The starting design is a 69-residue minibinder with three helices, set against the nickel import ATP-binding protein NikO from Campylobacterales.

Target: MSCSITLKNVSYKNENTILFENINLNVGHEEKIAIIGSNGVGKSTLLKIIAGIESCFDGTLELFHNPIKSKNDYKKFRFEVGYLPQDISSFFLCPTVIEDVMFSLRTLGTCKDEARTKALEILKELDILHLENRVIYELSGGEQKIVALAGILIKNPKILLLDEPTNALDEQTQNKIIDILNSQKKSMIIISHHKSFIEKLAPTIYKLENKSLNTVF

Starting design: MIEKFSPEGKRMLKKLESTKDDYDEDDEYFSSPDDFYDFALDDLVEVLARIVKDHPEFKLFYDYLKELR

Predicted starting complex, target first:
């Protein structure tokens, strides 16, 4: 009934190559979906369209039933959408875990003491409080992924857009991310090729193939 | 020189420079892209000042950012 994300006849081409056309998708309130498909078919591009990063597409994006026709339309919802890119090497501004996680709240005018308190709470919730004072580049890829999730979740967005959140991670870290995501009452679009991750998250599965997005039975 | 920064320093610089693109003119807390950038710069310099003794690979990056303030 109520949708957090709606795509209506969305098409995109890169130079002269059509990646997909006439994509329709409805993601309901607190619904989890997964998008699977071969590399290069446009999964990350589709996620970037929804994240407001790619604006050169045909068709209509709606967030909470509001058509998004410009960057200004998207700005009204930018704090409601958390986007985790596949490559997080450029995700972090500050070199320490606590300071980077705090930064997004401080940009909203939250005072330093309050932002620190909330950052410590999310680090504890995600079981990474012990990493508080670590320099992020010293962390494993799995630890960095969870720190990135902390920086996203601290703003309490209603929508999560996650590009390969468990790629190149060991099973223990994958399971930790699954537990984190399952604890969230949020709408989610997740790109993943890991079958065990998808099974444990139990989303509605769509496949992007032959320029089309369709449910998988 | 920027090319002498650690890979992490180079990535942080790119992220800092992108803050001007992330500015929201409806944001009551920041009045311009330069205000948002200066906020991010001040914060990053403050963090680096605390850690550079233990992480000398950031020294050149830290010194560079201080000159931008």
């Amino acid at each position: 009934m109520s949708c957090s994300i709606t795509l209506k006849n969305v098409s995109y081409k890169n130079e002269n190559t059509i990646l997909f056309e006439n994509i329709n998708l409805n993601v309901g309130h607190e619904e989890k979906i997964a998008i699977i498909g071969s590399n290069g078919v446009g999964k990350s591009t589709l996620l970037k369209i929804i994240a407001g990063i790619e604006s050169c597409f045909d068709g209509t994006l709606e967030l909470f039933h509001n058509p998004i026709k410009s960057k200004n339309d998207y700005k009204k919802f930018r704090f409601e959408v958390g986007y985790l890119p596949q490559d997080i090497s450029s995700f972090f501004l500050c070199p320490t875990v606590i300071e980077d996680v705090m930064f997004s709240l401080r940009t909203l005018g939250t005072c330093k003491d309050e932002a620190r308190t909330k950052a410590l709470e999310i680090l504890k919730e995600l079981d990474i409080l012990h990493l508080e004072n670590r320099v992020i580049y010293e962390l494993s890829g799995g630890e960095q992924k969870i720190v990135a999730l902390a920086g996203i979740l601290i703003k309490n967005p209603k929508i999560l857009l996650l590009d390969e959140p468990t790629n190149a991670l060991d099973e223990q870290t994958q399971n930790k991310i699954i537990d984190i995501l399952n604890s969230q009452k949020k709408s989610m679009i997740i790109i993943s090729h890991h079958k065990s991750f998808i099974e444990k998250l139990a989303p509605t599965i769509y496949k992007l193939e032959n320029k089309s997005l369709n449910t998988v039975f | 020189m920027i090319e002498k920064f650690s890979p992490e320093g180079k990535r942080m610089l790119k992220k800092l420079e992108s803050t001007k693109d992330d500015y929201d003119e409806d944001d009551e807390y920041f009045s311009s892209p330069d205000d948002f950038y200066d906020f991010a710069l001040d914060d990053l310099v403050e963090v680096l000042a605390r850690i550079v003794k233990d992480h000398p690979e950031f020294k050149l990056f830290y010194d560079y950012l201080k000159e931008l303030r």

The binder's second helix lies across target L93, P95 and F103, with charged residues reaching E99, R106 and K112. Its first and third helices meet target Y137, and an acidic loop faces target K75 and R78. Every structure and outcome here is a computed prediction, with no binding measured. Each variant mutates the baseline, the best binder so far.

## Variant 1

Problem: Binder R11 hydrogen-bonds to the backbone of target S89, M12 packs against target L93 and P95, and E57 hydrogen-bonds to target Y137. What do R11A, M12I and E57H do to predicted affinity?

Solution: They lower it sharply, and the baseline stays. No reliable pose emerges, so the cause is unclear.

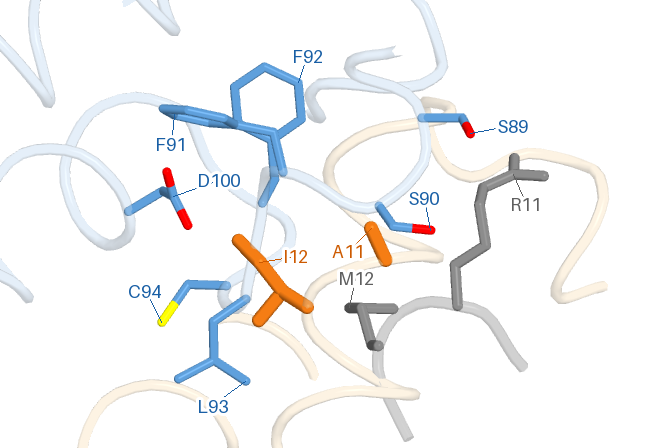
M12I and R11A overlaid on the baseline pose near target S89 and L93, with old side chains gray, new ones orange and target residues blue. These views use one predicted model apiece and draw its polar contacts as dashes; the text goes by what most predictions agree on, which may be fewer bonds.

## Variant 2

Problem: Binder M12, K15 and I51 cover target L93 and P95. Do M12I, K15Y and I51Q help or hurt?

Solution: They hurt predicted binding badly, and the baseline stays. The binder's placement becomes uncertain, perhaps because reshaped, more polar side chains fit this hydrophobic patch poorly.

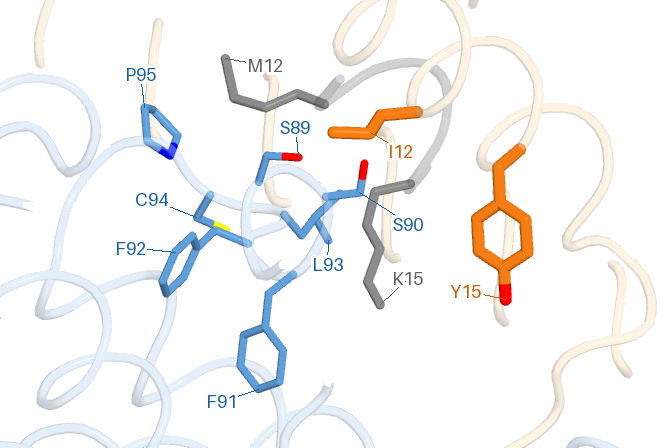
M12I and K15Y overlaid on the baseline pose near target L93 and P95.

## Variant 3

Problem: Binder Y29 rests on target G109, and L44 on target L93. Is predicted binding lower or higher after Y29E and L44T?

Solution: Much lower, with no dependable pose, so both are dropped. Smaller, more polar side chains plausibly give up useful packing.

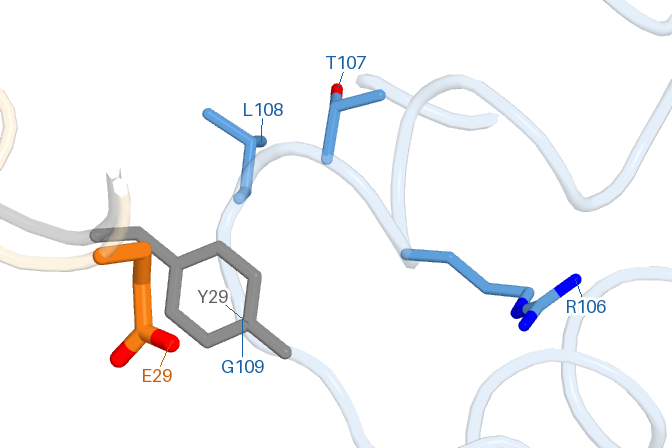
Y29E beside target L108 and G109.

## Variant 4

Problem: Binder D24 and R50 form salt bridges with target R78 and E99 respectively, and F58 packs against target Y137. Would D24Q, R50I and F58S change binding?

Solution: Yes, it is predicted to be far weaker, and the baseline stays. The docking is unresolved; lost charge pairing or lost aromatic packing could be responsible.

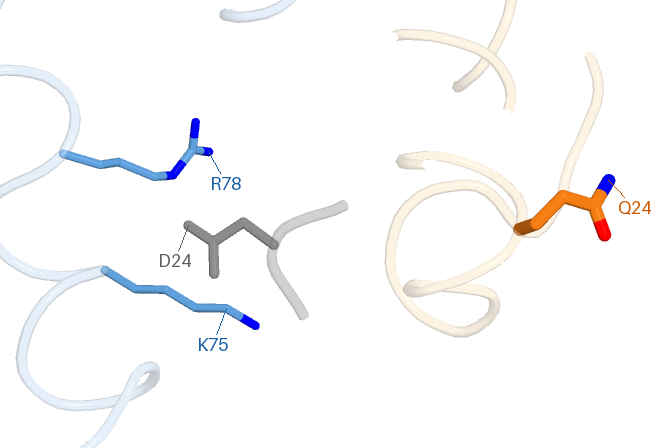
D24Q overlaid on the baseline pose near target K75 and R78.

## Variant 5

Problem: Binder E46 pairs with target K112, and E57 hydrogen-bonds to target Y137. How does the E46V, E57A variant compare with the baseline?

Solution: It is predicted to bind far more weakly and is discarded. Neither replacement can make those polar contacts, but without a trustworthy pose that explanation is tentative.

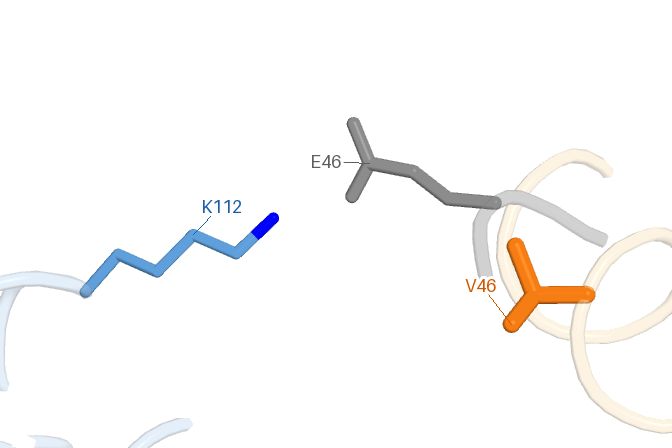
E46V overlaid on the baseline pose near target K112.

## Variant 6

Problem: Binder Y23 grazes target K75, and F58 leans on target Y137. Briefly, what do Y23F and F58Y do?

Solution: Essentially nothing to predicted binding, so the baseline stays. F23 has no consistent contact and Y58 only brushes target V135 and Y137, while binder Y29 gains contact with target L108. Both swaps preserve a ring, which may explain the tolerance.

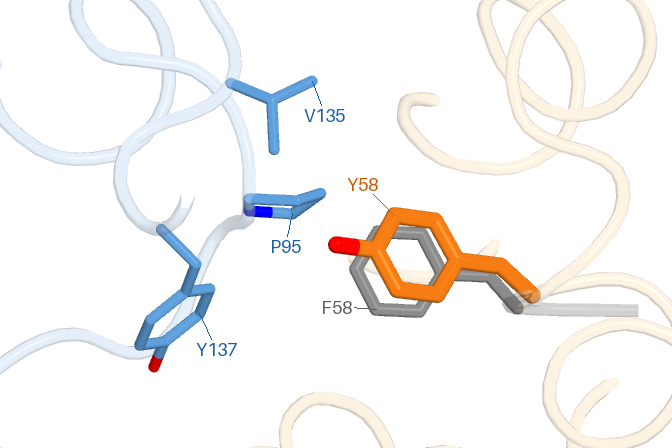
F58Y beside target V135 and Y137.

## Variant 7

Problem: Binder R11 and E57 hydrogen-bond to target S89 and Y137 respectively. What do R11N and E57L do to predicted affinity?

Solution: They lower it greatly and are dropped. No convincing pose forms. Asparagine has less reach than arginine, and leucine's side chain cannot hydrogen-bond, so either might matter.

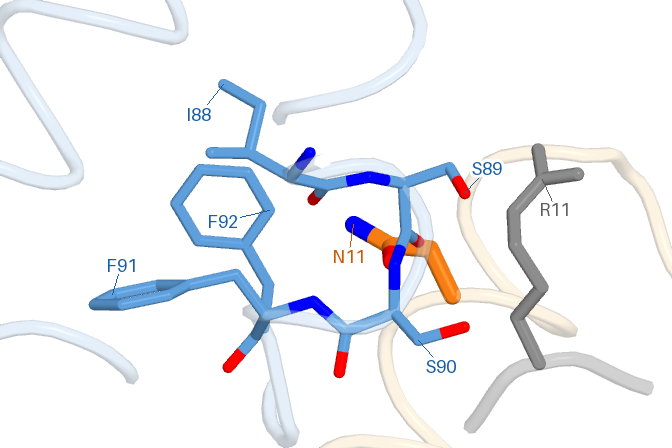
R11N overlaid on the baseline pose near target S89 and S90.

## Variant 8

Problem: Binder L48 just reaches target P95, while E57 bonds to target Y137. Do L48N and E57Y help or hurt?

Solution: They hurt predicted binding severely, leaving no settled pose, and the baseline stays. Every E57 replacement so far accompanies a large loss, though never alone; asparagine could also disturb the binder's own packing.

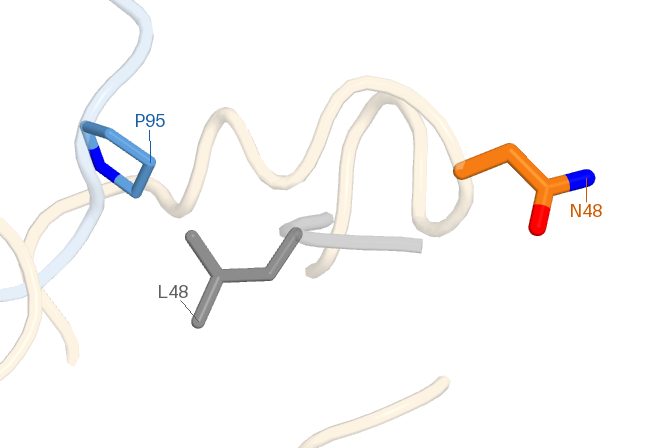
L48N overlaid on the baseline pose near target P95.

## Variant 9

Problem: Binder E25 skims target N72, and F39 packs against target F103, R106 and T107. Is predicted binding lower or higher after E25P and F39Q?

Solution: Neither; it is about the same, and the baseline stays. P25 brushes target K75. Q39 hydrogen-bonds to target R106, possibly offsetting the lost ring packing.

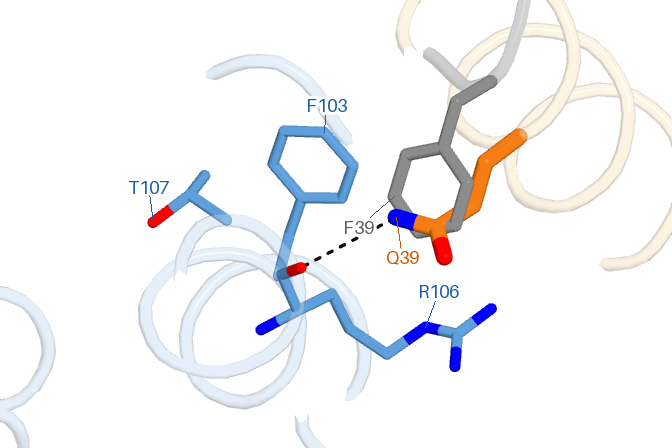
F39Q beside target F103, R106 and T107.

## Variant 10

Problem: Binder D24 touches target K75 and pairs with R78, while V47 sits against target P95 and E99. Would D24S and V47S change binding?

Solution: Yes, it is predicted to be stronger, and this becomes the baseline. S24 hydrogen-bonds to target R78. S47 hydrogen-bonds to target E99 and adds contact with C94, while binder L48 settles onto target P95. Small polar side chains may allow a closer fit, though the two mutations cannot be separated.

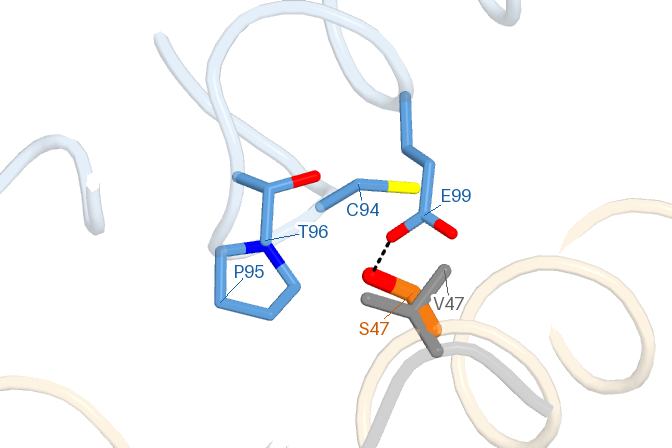
V47S beside target C94, P95 and E99.

## Variant 11

Problem: Binder E8 packs against target Y137, and I51 against target P95 and V135. How does the E8D, I51Y variant compare with the baseline?

Solution: It is predicted to bind far more weakly and is discarded. Both positions keep their partners, but binder S47 loses target C94 and L48 loses target P95. The bulky tyrosine may prop the helix away.

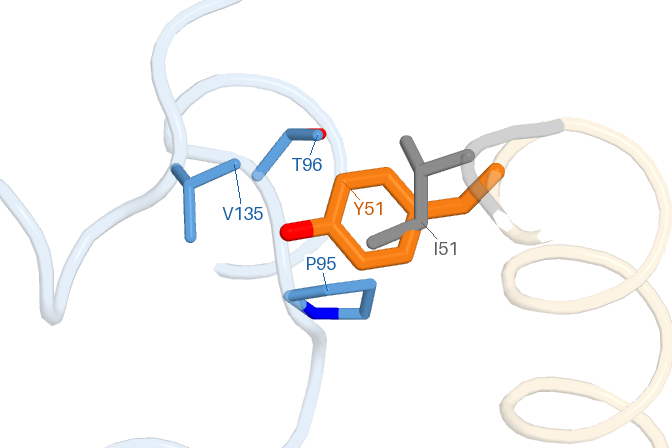
I51Y beside target P95 and V135.

## Variant 12

Problem: Binder K14 has no lasting target contact, while D43 touches target F103 and pairs with R106. Briefly, what do K14E and D43N do?

Solution: They improve predicted binding, and both are kept. E14 hydrogen-bonds to target S90, and N43 stays on target F103 without the salt bridge. The new bond may help, as may a neutral amide beside that ring.

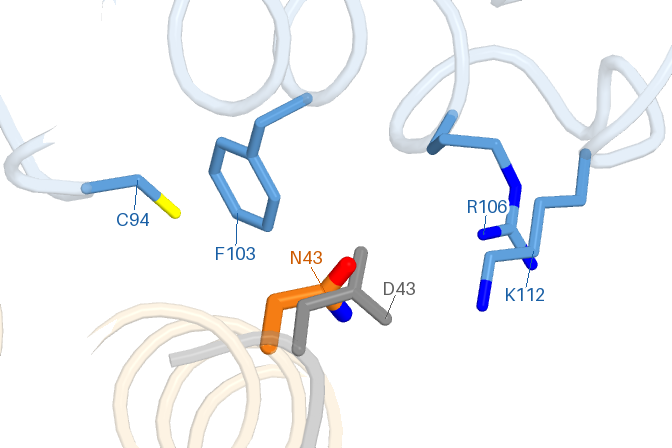
D43N beside target F103 and R106.

## Variant 13

Problem: Binder E14 bonds to target S90, and E46 pairs with target K112. What do E14Q and E46G do to predicted affinity?

Solution: They leave it about unchanged, so the baseline stays. Q14 keeps the hydrogen bond, which apparently needs no charge. G46 loses contact, suggesting its salt bridge is dispensable.

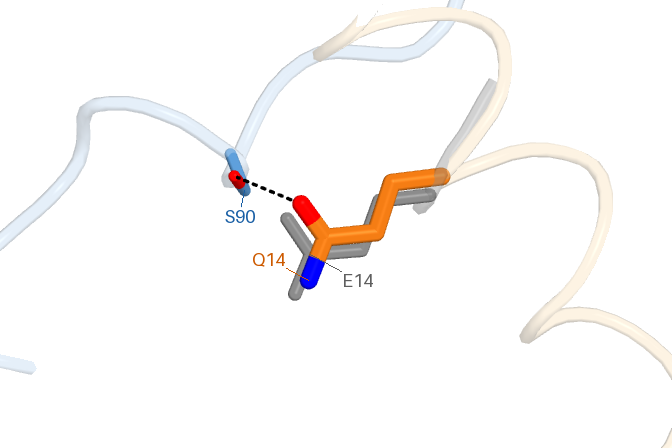
E14Q beside target S90.

## Variant 14

Problem: Binder E8 touches target Y137, Y29 covers target L108 and G109, and E46 pairs with target K112. Do E8D, Y29R and E46R help or hurt?

Solution: Neither, by prediction, and the baseline stays. D8 keeps its contact and R46 has none. R29 hydrogen-bonds to the target backbone at R106 and T107, perhaps compensating for lost packing. Tolerance of E8D here casts more suspicion on I51Y in variant 11.

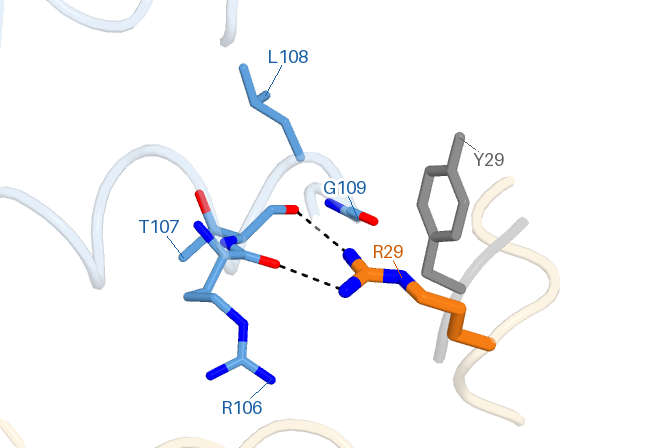
Y29R beside target R106, T107 and G109.

## Variant 15

Problem: Binder G9 makes no regular target contact, Y23's backbone bonds to target K75, and Y29 covers target L108 and G109. Is predicted binding lower or higher after G9S, Y23R and Y29F?

Solution: Higher, and all three carry forward. S9 remains off the interface. R23 and F29 both reach target F79, and R23 hydrogen-bonds to the backbone of target T107. Together these gains plausibly outweigh placing R23 near the like-charged target R78.

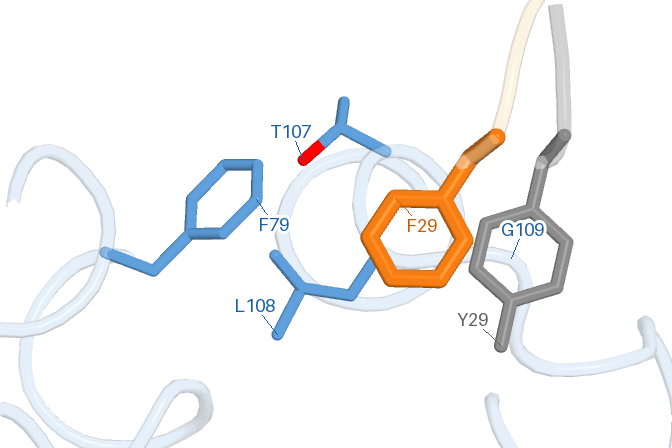
Y29F beside target F79, L108 and G109.

## Variant 16

Problem: Binder L16 packs against target L93, and E46 pairs with target K112. Would L16W and E46I change binding?

Solution: Yes, it is predicted to be far weaker, with no reliable pose, and the baseline stays. Since position 46 tolerates glycine and arginine, crowding by tryptophan is a likely cause. However, valine at 46 also accompanies a large loss, so beta-branching there remains suspect.

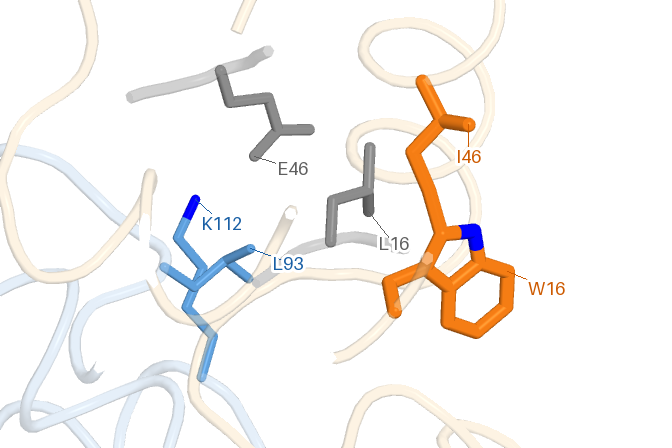
E46I and L16W overlaid on the baseline pose near target K112 and L93.

## Variant 17

Problem: Binder E8 touches target Y137, and F29 packs against target F79, L108 and G109. How does the E8S, F29E variant compare with the baseline?

Solution: It is predicted to bind more weakly and is discarded. S8 keeps its contact, but E29 retains only target L108, and binder R23 loses its hold on target F79 and T107. Glutamate probably offers neither a ring's packing nor arginine's hydrogen bonds to backbone carbonyls.

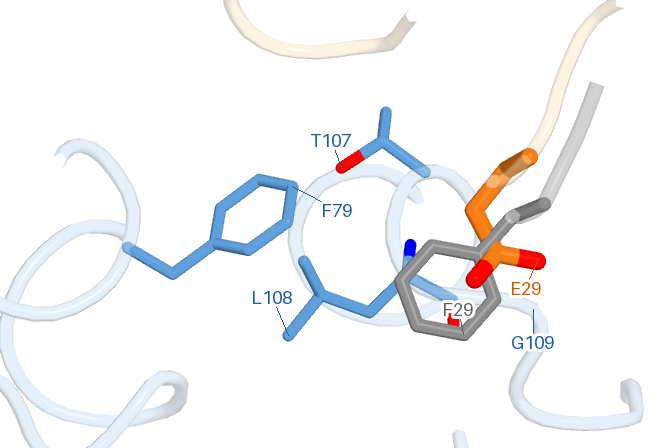
F29E beside target F79, L108 and G109.

## Variant 18

Problem: Binder R11 rests on target S89, and D26 grazes target N72 and K75. Briefly, what do R11T and D26Q do?

Solution: They impair predicted binding and are dropped. Q26 gains a backbone hydrogen bond to target K75. T11 shifts to target S90, while binder E14, K15 and L16 lose contacts with target S90, F92 and L93 respectively. The shorter side chain may unseat the first helix.

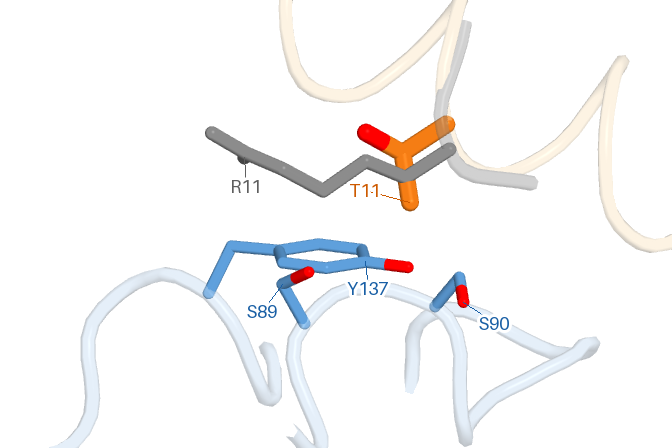
R11T beside target S89 and S90.

## What this target wants

The best design is variant 15, carrying G9S, K14E, Y23R, D24S, Y29F, D43N and V47S. It is predicted to bind far better than the start, with a confidently modelled interface.

Final design: MIEKFSPESKRMLEKLESTKDDRSEDDEFFSSPDDFYDFALDNLVESLARIVKDHPEFKLFYDYLKELR

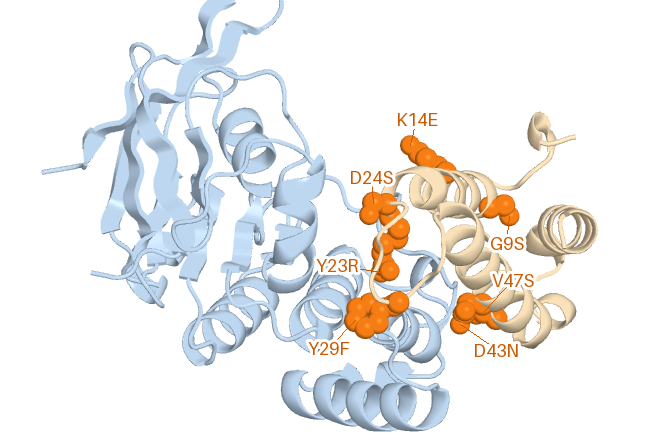
The final complex, with the target pale blue, the binder pale orange and side chains changed from the start as orange spheres.

Because mutations come in groups, individual preferences are inferences. The predictions favor keeping aliphatic binder residues at 12, 16, 44, 48 and 51 over target L93 and P95, while F36 and F39 cover target F103. Polar partners suit the surroundings: glutamate or glutamine at 14 for target S90, serine at 24 near target K75, asparagine at 43 beside target F103, and serine at 47 for target E99. In the binder's loop, R23 and F29 together cover target F79 and the stretch from T107 to G109.

The predictions also favor retaining binder R11 and E57, and avoiding large aromatics at 16 or 51, glutamate at 29 and beta-branched residues at 46. Salt bridges from 24, 43 and 46 appear expendable; close packing and well-placed hydrogen bonds seem to matter more.